Variants of a minibinder against small ribosomal subunit protein bS6c

The starting design is a helical, 91-residue minibinder that lies across a helix and a neighboring strand of small ribosomal subunit protein bS6c from Eustigmatophyceae. All structures and effects on binding here are computational predictions, not measurements.

Target sequence: MKNSLSRYESLLIFSSDYSPKQLRFLGYYYAKTLREWGASKIHVRYRGKRSLSYNIKGAKIGDYIELRFNLLPSNLSLYQSLIKLDNHALRSFTRKKTTNIKFVSL

Starting design: MTEKEKKEAAKYFIKGLKSKSKKKKMQYYKLAVSRMGNKEGFEIASKYTDILADRIGDGEEISDENWKIIDKEFEDLFEFLEKVAKEVEAQ

A model of the two together, with the target as the first chain:
């Protein structure tokens, strides 16, 4: 049985030290890396500054980038490791959407 | 140059910026040329991505045409960083 792609939404929270241009650049860099891992239907959205419901590493305001993509579930750990090792985001939240996605043979 | 080397670029570019020796700056910049991920490197990179952010539109699916733009902008950035590293090396 071939693996199927799953749909993911990933929210990345950054300190206010980054400009919107830097955040969009990071978003596109992560998008490019995801594509090299076989991701498809990739969206990058700058969601802007938002109040945090609690302090994260001393920050009360975070800057948000959202990525949406289809990816093999077995490759999601590569994405999560990238975010941790780059050490740019204060926090990341990635959730799987219950979306029926066509099987992809590579 | 592989995408895996880009993950280390932030560390090396920061080391180059902080070095007091021209020779160490050149060594670190050479190592950083194909890599992204530090704050100062992102400031340089943002000069090349202003047009990218305007053309693609926020939140839209990245089309095949826009992937060509993204790939070219990142390639141009890495070529620019390599040129800068070589010029520093030649001093």
């Amino acid at each position: 049985m071939k693996n199927s792609l799953s749909r993911y939404e990933s929210l990345l929270i950054f300190s206010s030290d980054y400009s919107p241009k830097q955040l969009r650049f990071l978003g596109y860099y992560y998008a490019k890396t995801l594509r090299e891992w076989g991701a498809s239907k990739i969206h990058v959205r700058y969601r802007g500054k938002r109040s945090l419901s609690y302090n994260i590493k001393g920050a009360k305001i975070g800057d948000y980038i959202e990525l949406r993509f289809n990816l093999l579930p077995s490759n999601l750990s590569l994405y999560q490791s990238l975010i941790k090792l780059d050490n740019h985001a204060l926090r990341s939240f990635t959730r799987k959407k219950t979306t029926n996605i066509k099987f992809v043979s590579l | 140059m592989t995408e895996k080397e880009k993950k280390e670029a932030a560390k090396y570019f920061i080391k180059g910026l902080k070095s007091k020796s021209k020779k160490k700056k050149m060594q670190y910049y050479k190592l950083a040329v194909s890599r992204m991920g530090n704050k100062e490197g992102f400031e340089i990179a943002s000069k090349y991505t202003d047009i990218l952010a305007d053309r693609i539109g926020d939140g839209e699916e990245i089309s095949d045409e826009n992937w060509k733009i993204i790939d070219k902008e990142f390639e141009d950035l890495f070529e620019f960083l390599e040129k800068v590293a070589k010029e520093v090396e030649a001093q």

Binder helices 3 and 4 cover the target's aromatic Phe25, Tyr28 and Tyr29, while the loop between them hydrogen-bonds along target Ile42 to Tyr46. Salt bridges join binder Asp50 to target Lys21, and binder Asp71 to target Lys32 and Arg35. Every substitution is in the binder, and each design is built on and compared with the best design so far.

What does p.Asp50Tyr + p.Ile56Val do to the starting design? The pair is predicted to be neutral and is not kept. Position 50 in helix 3 loses its salt bridge to target Lys21, loop position 56 loses touch with target Tyr28, and the binder shifts. Neither contact appears essential.

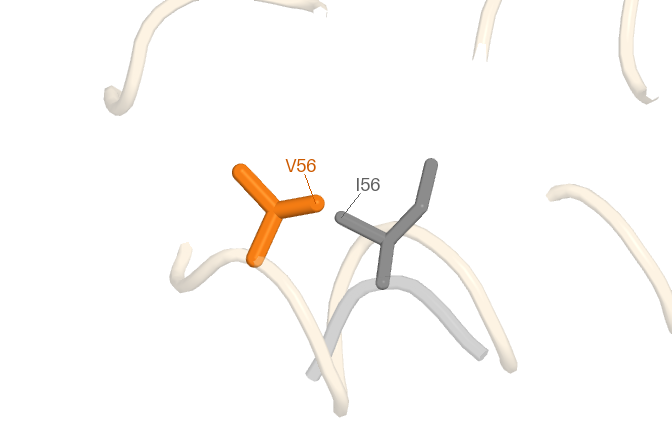
The p.Ile56Val site, with the old side chain in gray overlaid on the new pose and the new one in orange; target residues, blue elsewhere, are too distant to be drawn. Only one of the repeated predictions is pictured each time, with dashes for its possible hydrogen bonds; the text goes by what most predictions agree on, which may be fewer bonds.

How does an aromatic ring fare in the loop, with p.Asp58Phe? It is predicted to be neutral, so Asp58 stays. The aspartate touches target Arg45 and hydrogen-bonds to the backbone of target Tyr46. In a shifted pose, phenylalanine gives up that bond but reaches further, to target Arg24, Tyr28, Val44 and Ile65, perhaps an even trade.

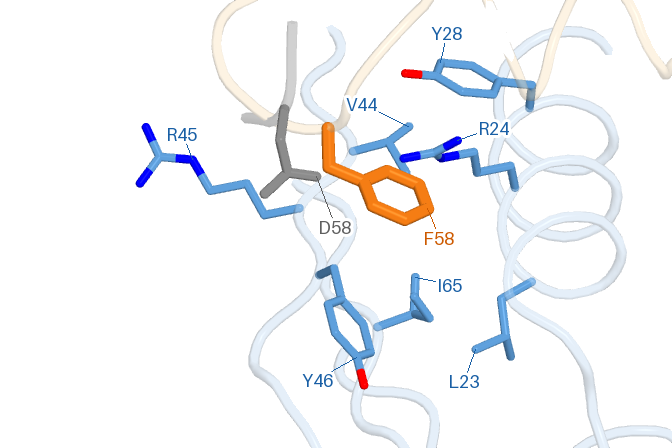
The p.Asp58Phe site with target Arg24, Tyr28, Val44, Arg45, Tyr46 and Ile65.

And a longer acid, p.Asp58Glu? This too is predicted to be neutral and is set aside. Glutamate loses the hydrogen bond and only grazes target Arg24 and Val44 to Tyr46, while the pose moves and binder Phe42 meets target Tyr18.

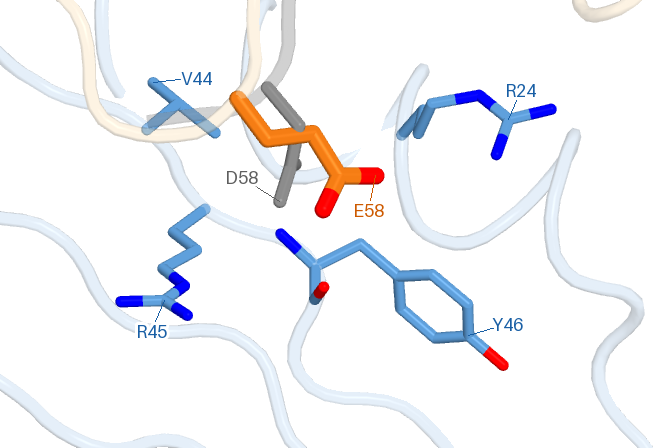
The p.Asp58Glu site with target Arg24, Val44, Arg45 and Tyr46.

What follows from p.Gly57Arg + p.Trp67Phe? The pair is predicted to be beneficial and gives the new best design so far. Loop position 57 has no lasting target contact before or after. In helix 4, the smaller ring keeps target Ala31, Arg35 and Ile42 but releases Lys32. The binder resettles, bringing its helix 2 against target Tyr29 and Leu82. Neither substitution can be credited alone.

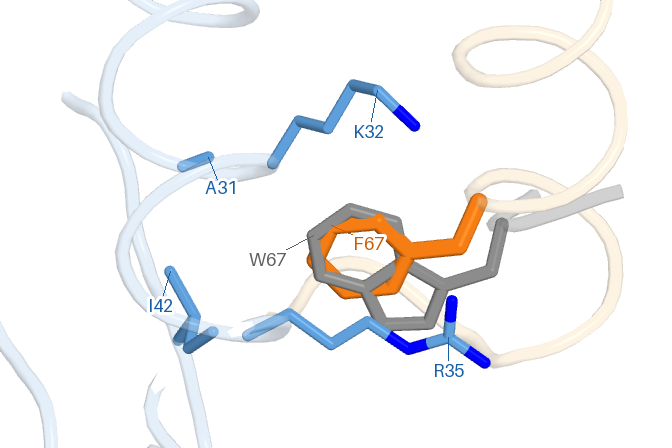
The p.Trp67Phe site with target Ala31, Lys32, Arg35 and Ile42.

Does the extra methylene of p.Asp71Glu matter? It is predicted to be deleterious and is dropped. Asp71 in helix 4 pairs with both target Lys32 and Arg35, whereas glutamate merely rests against Lys32. The charge is unchanged, so side-chain reach is a likely cause.

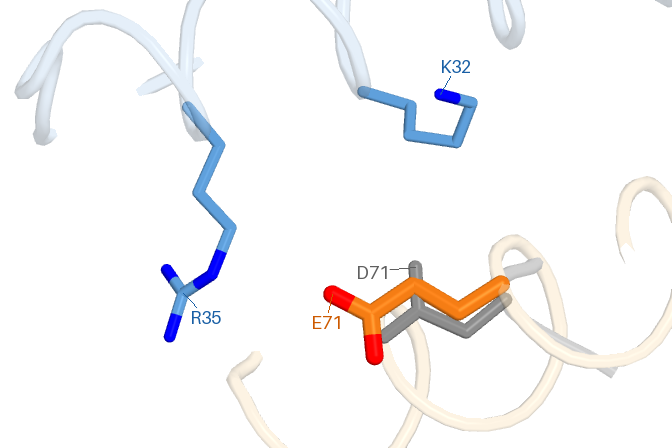
The p.Asp71Glu site with target Lys32 and Arg35.

What about p.Phe42Ser + p.Asp71Tyr? This pair is predicted to be strongly deleterious and is discarded. It removes a helix 3 ring that lay against target Gln22 and Phe25, along with the acid serving target Lys32 and Arg35. Either loss could matter, but the binder cannot be placed reliably, so its new contacts are unknown.

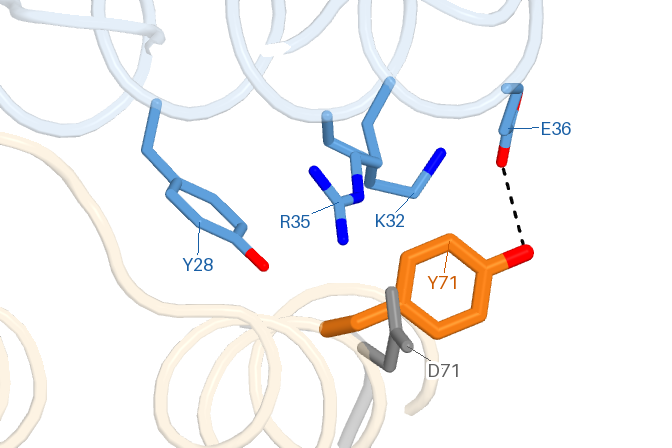
The p.Asp71Tyr site with target Tyr28, Lys32, Arg35 and Glu36.

How does p.Gly59Arg + p.Phe67Trp compare? It is predicted to be deleterious, and neither substitution is kept. Loop position 59 loses its backbone hydrogen bond with target Val44 and puts a positive charge beside target Arg45. Tryptophan regains target Lys32 as the pose shifts. Repulsion and poorer backbone pairing are plausible costs, though the larger ring may contribute.

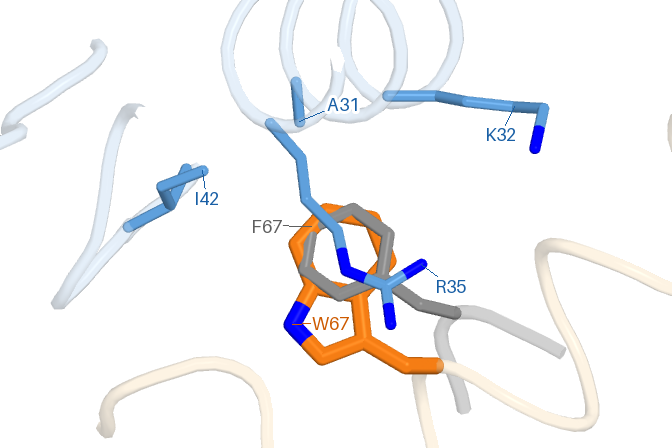
The p.Phe67Trp site with target Ala31, Lys32, Arg35 and Ile42.

What happens with a flexible, nonpolar side chain in the loop, p.Asp58Met? It is predicted to be strongly deleterious, so Asp58 remains. Methionine cannot reproduce the aspartate's hydrogen bond to the backbone of target Tyr46, and no dependable pose emerges. Since the starting design tolerates losing that bond, its importance may depend on the rest of the binder.

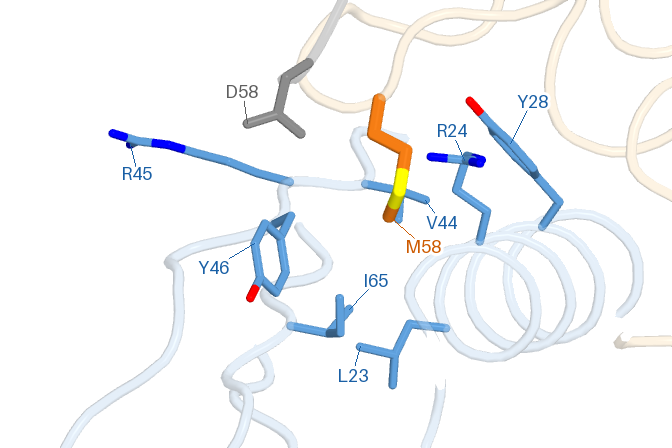
The p.Asp58Met site with target Arg24, Tyr28, Val44, Arg45 and Tyr46.

What does methionine do in helix 4, as p.Glu73Met? It is predicted to be beneficial and is carried forward. Both side chains lie against target Phe25, but a nonpolar one probably suits that ring better than a carboxylate does. Nearby, binder Thr49 gains contact with the ring as binder Phe42 loses it.

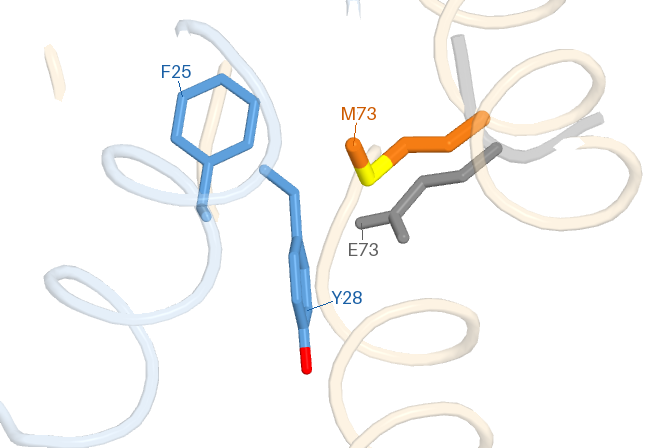
The p.Glu73Met site with target Phe25 and Tyr28.

Where does p.Leu52Val + p.Glu60Arg rank? The combination is predicted to be deleterious and is left behind. Position 52 in helix 3 still touches target Tyr28, and loop position 60 still only brushes target Ile42 to Val44. These contacts do not explain the decline.

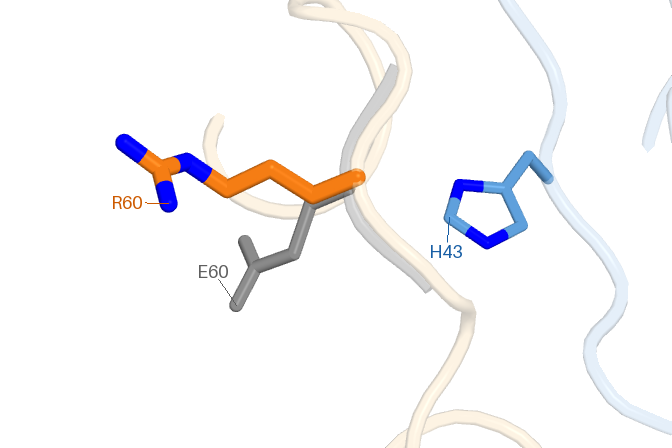
The p.Glu60Arg site with target His43.

How does the loop respond to p.Ile62Trp? The substitution is predicted to be deleterious, so Ile62 stays. Tryptophan preserves the backbone hydrogen bond with target Ile42 and adds contact with target Tyr28, Ala31 and Val44. Its bulk may strain the fit, although the contacts show no clear cause.

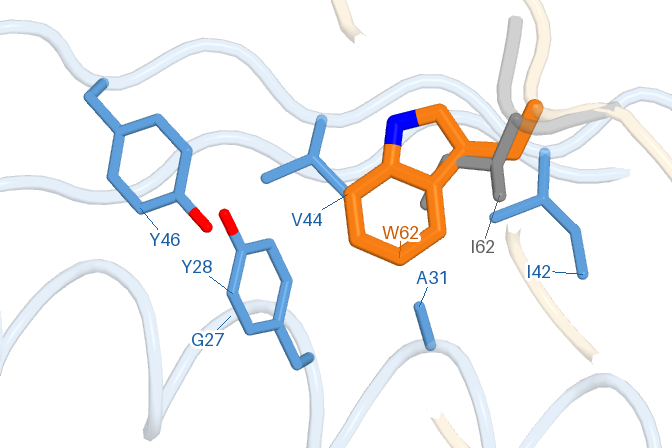
The p.Ile62Trp site with target Tyr28, Ala31, Ile42 and Val44.

What is the effect of p.Asp50Phe? It is predicted to be neutral and is not adopted. The salt bridge from helix 3 to target Lys21 disappears, and the ring finds no stable partner. As with tyrosine here, the bridge looks dispensable.

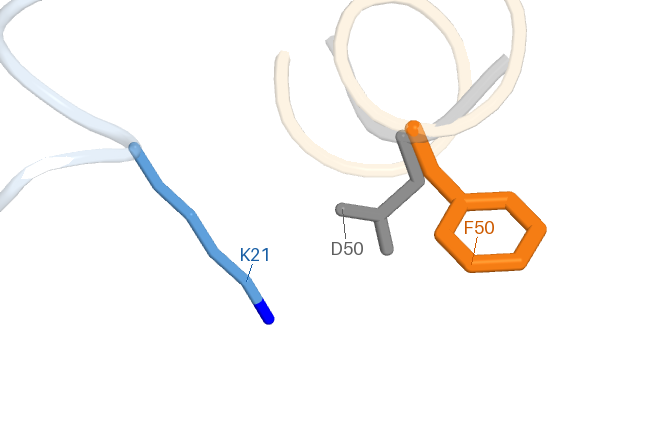
The p.Asp50Phe site with target Lys21.

What does a longer side chain do in helix 2, with p.Ser34Arg? The change is predicted to be neutral, and Ser34 is retained. Serine hardly reaches target His88, while arginine lies against and hydrogen-bonds to both target Tyr18 and His88. The cost of ordering and desolvating it may offset those bonds.

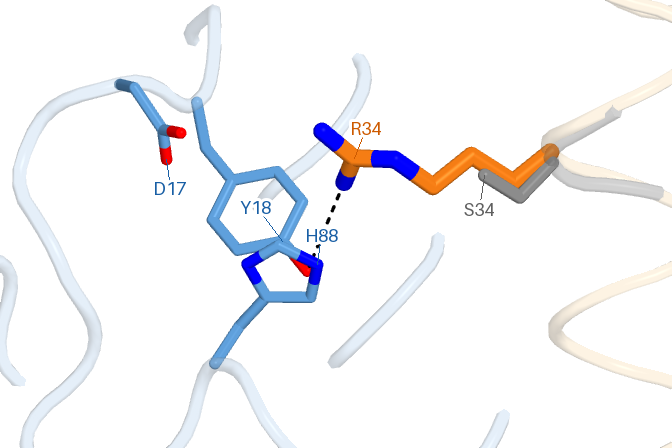
The p.Ser34Arg site, with the old binder overlaid on the new pose, beside target Asp17, Tyr18 and His88.

How does p.Leu52Phe turn out? It is predicted to be deleterious and is dropped. Either side chain meets target Tyr28, but with phenylalanine the binder's Thr49 and Ala53 lose target Phe25 and Arg24, respectively. The ring may disturb how helix 3 is seated.

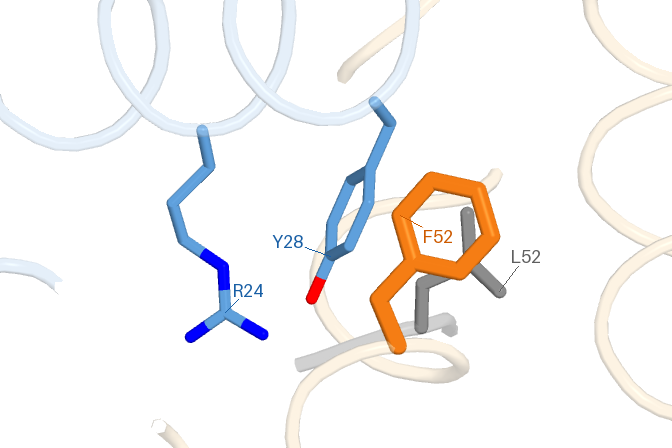
The p.Leu52Phe site with target Arg24 and Tyr28.

What does p.Asp58Phe do when made in the present best design so far? Here it is predicted to be deleterious and is not kept. The ring touches only target Arg45, the bond to target Tyr46 goes, and binder Gly59 loses its backbone pairing with target Val44. The broad contact that may compensate in the starting design is absent.

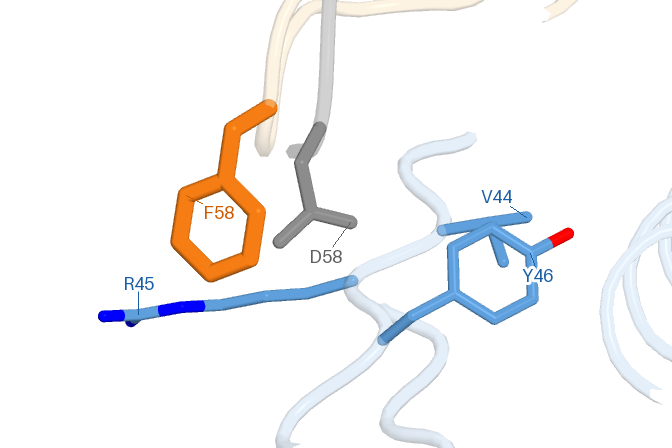
The p.Asp58Phe site with target Val44, Arg45 and Tyr46.

What comes of p.Phe67Trp + p.Met73Val, both in helix 4? Together they are predicted to be deleterious, so Phe67 and Met73 stay. Tryptophan again adds target Lys32, and valine still touches target Phe25. The shorter valine may cover that ring less well, but the two effects cannot be separated.

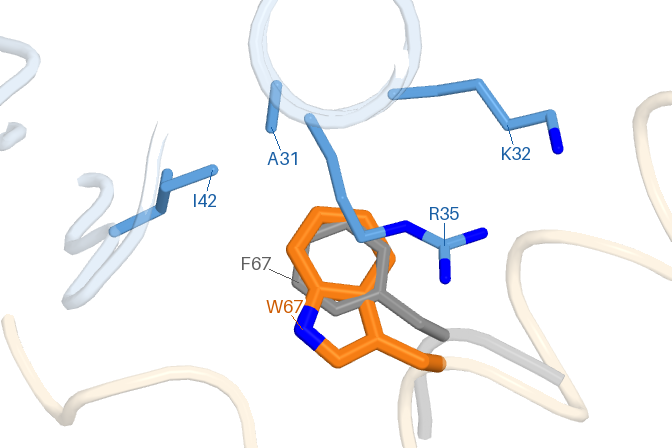
The p.Phe67Trp site among target Ala31, Lys32, Arg35 and Ile42.

Does exchanging one basic residue for another, p.Lys30Arg, make a difference? It is predicted to be neutral, and Lys30 remains. The helix 2 lysine rests on target Tyr29. Arginine keeps that contact and adds target Leu82 and a salt bridge to target Asp86, with no evident advantage.

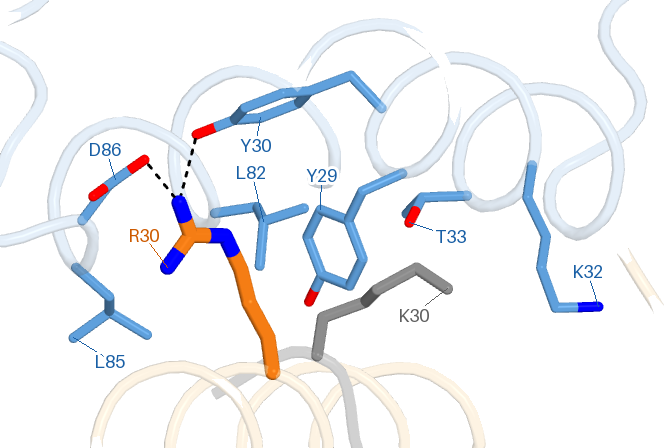
The p.Lys30Arg site with target Tyr29, Leu82 and Asp86 among its neighbors.

What about proline early in helix 3, p.Asn38Pro? It is predicted to be neutral and is not taken up. Asparagine has no persistent target partner, whereas proline meets target Tyr18 and His88. As with arginine at binder position 34, reaching this patch seems to add little.

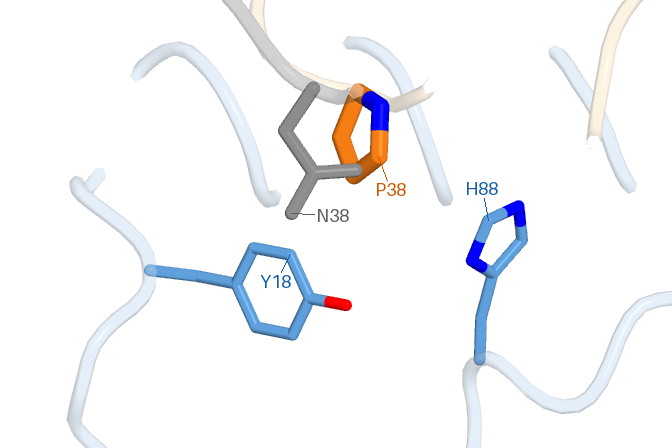
The p.Asn38Pro site with target Tyr18 and His88.

How does p.Gly41Lys fare in the same helix? It is predicted to be strongly beneficial and is kept. Glycine makes no stable target contact, while lysine lies against target Phe25, probably through its hydrocarbon stem. Helix 2 also adjusts: binder Gln27 hydrogen-bonds to target Ser81, binder Lys30 forms a salt bridge with target Glu36, and binder Leu31 meets target Asp86. Better cover of the ring and a steadier helix without glycine may both help.

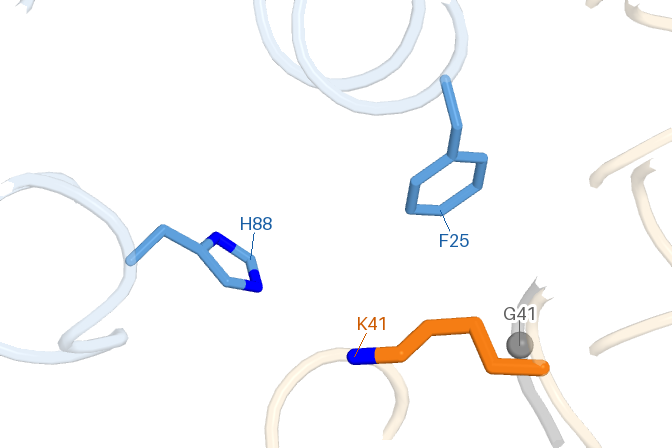
The p.Gly41Lys site with target Phe25 and His88.

The best design overall carries p.Gly41Lys + p.Gly57Arg + p.Trp67Phe + p.Glu73Met, a set predicted to be strongly beneficial relative to the start.

Final design: MTEKEKKEAAKYFIKGLKSKSKKKKMQYYKLAVSRMGNKEKFEIASKYTDILADRIRDGEEISDENFKIIDKMFEDLFEFLEKVAKEVEAQ

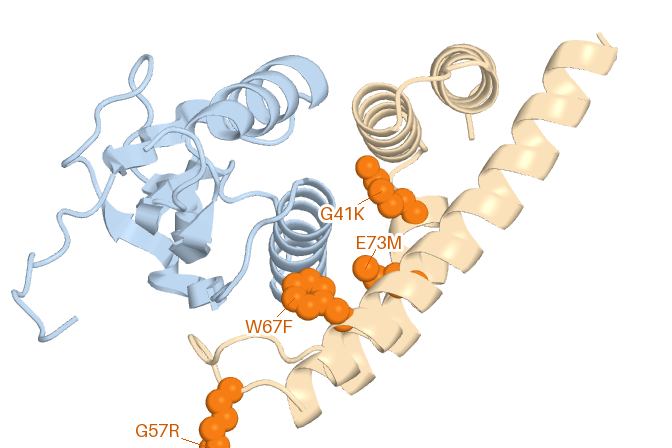
The final complex, with the target in pale blue, the binder in pale orange and side chains that differ from the start as orange spheres.

The predictions favor a binder that surrounds the target's aromatic helix face with nonpolar surface. Binder Lys41, Phe42, Ala45, Thr49, Met73, Phe74 and Leu77 gather around target Phe25, and both single substitutions predicted to be beneficial put long, flexible side chains there. Beside target Tyr28, leucine is favored at binder position 52. Phenylalanine is the better-supported choice at binder position 67, though it is never varied alone. Helix 2 extends the interface to target Glu36, Ser81 and Leu82.

The favored polar anchors are short acids: binder Asp71 facing target Lys32, and binder Asp58 at the backbone of target Tyr46. Binder Gly59 and Ile62 suit the loop's backbone pairing with the target. The predictions argue against bulky rings at binder positions 52 and 62, a longer acid at 71, nonpolar replacements at 58 in the improved designs and, less certainly, a positive charge beside target Arg45. Extra contacts with target Tyr18 and His88 bring no predicted gain, and the salt bridge to target Lys21 appears optional.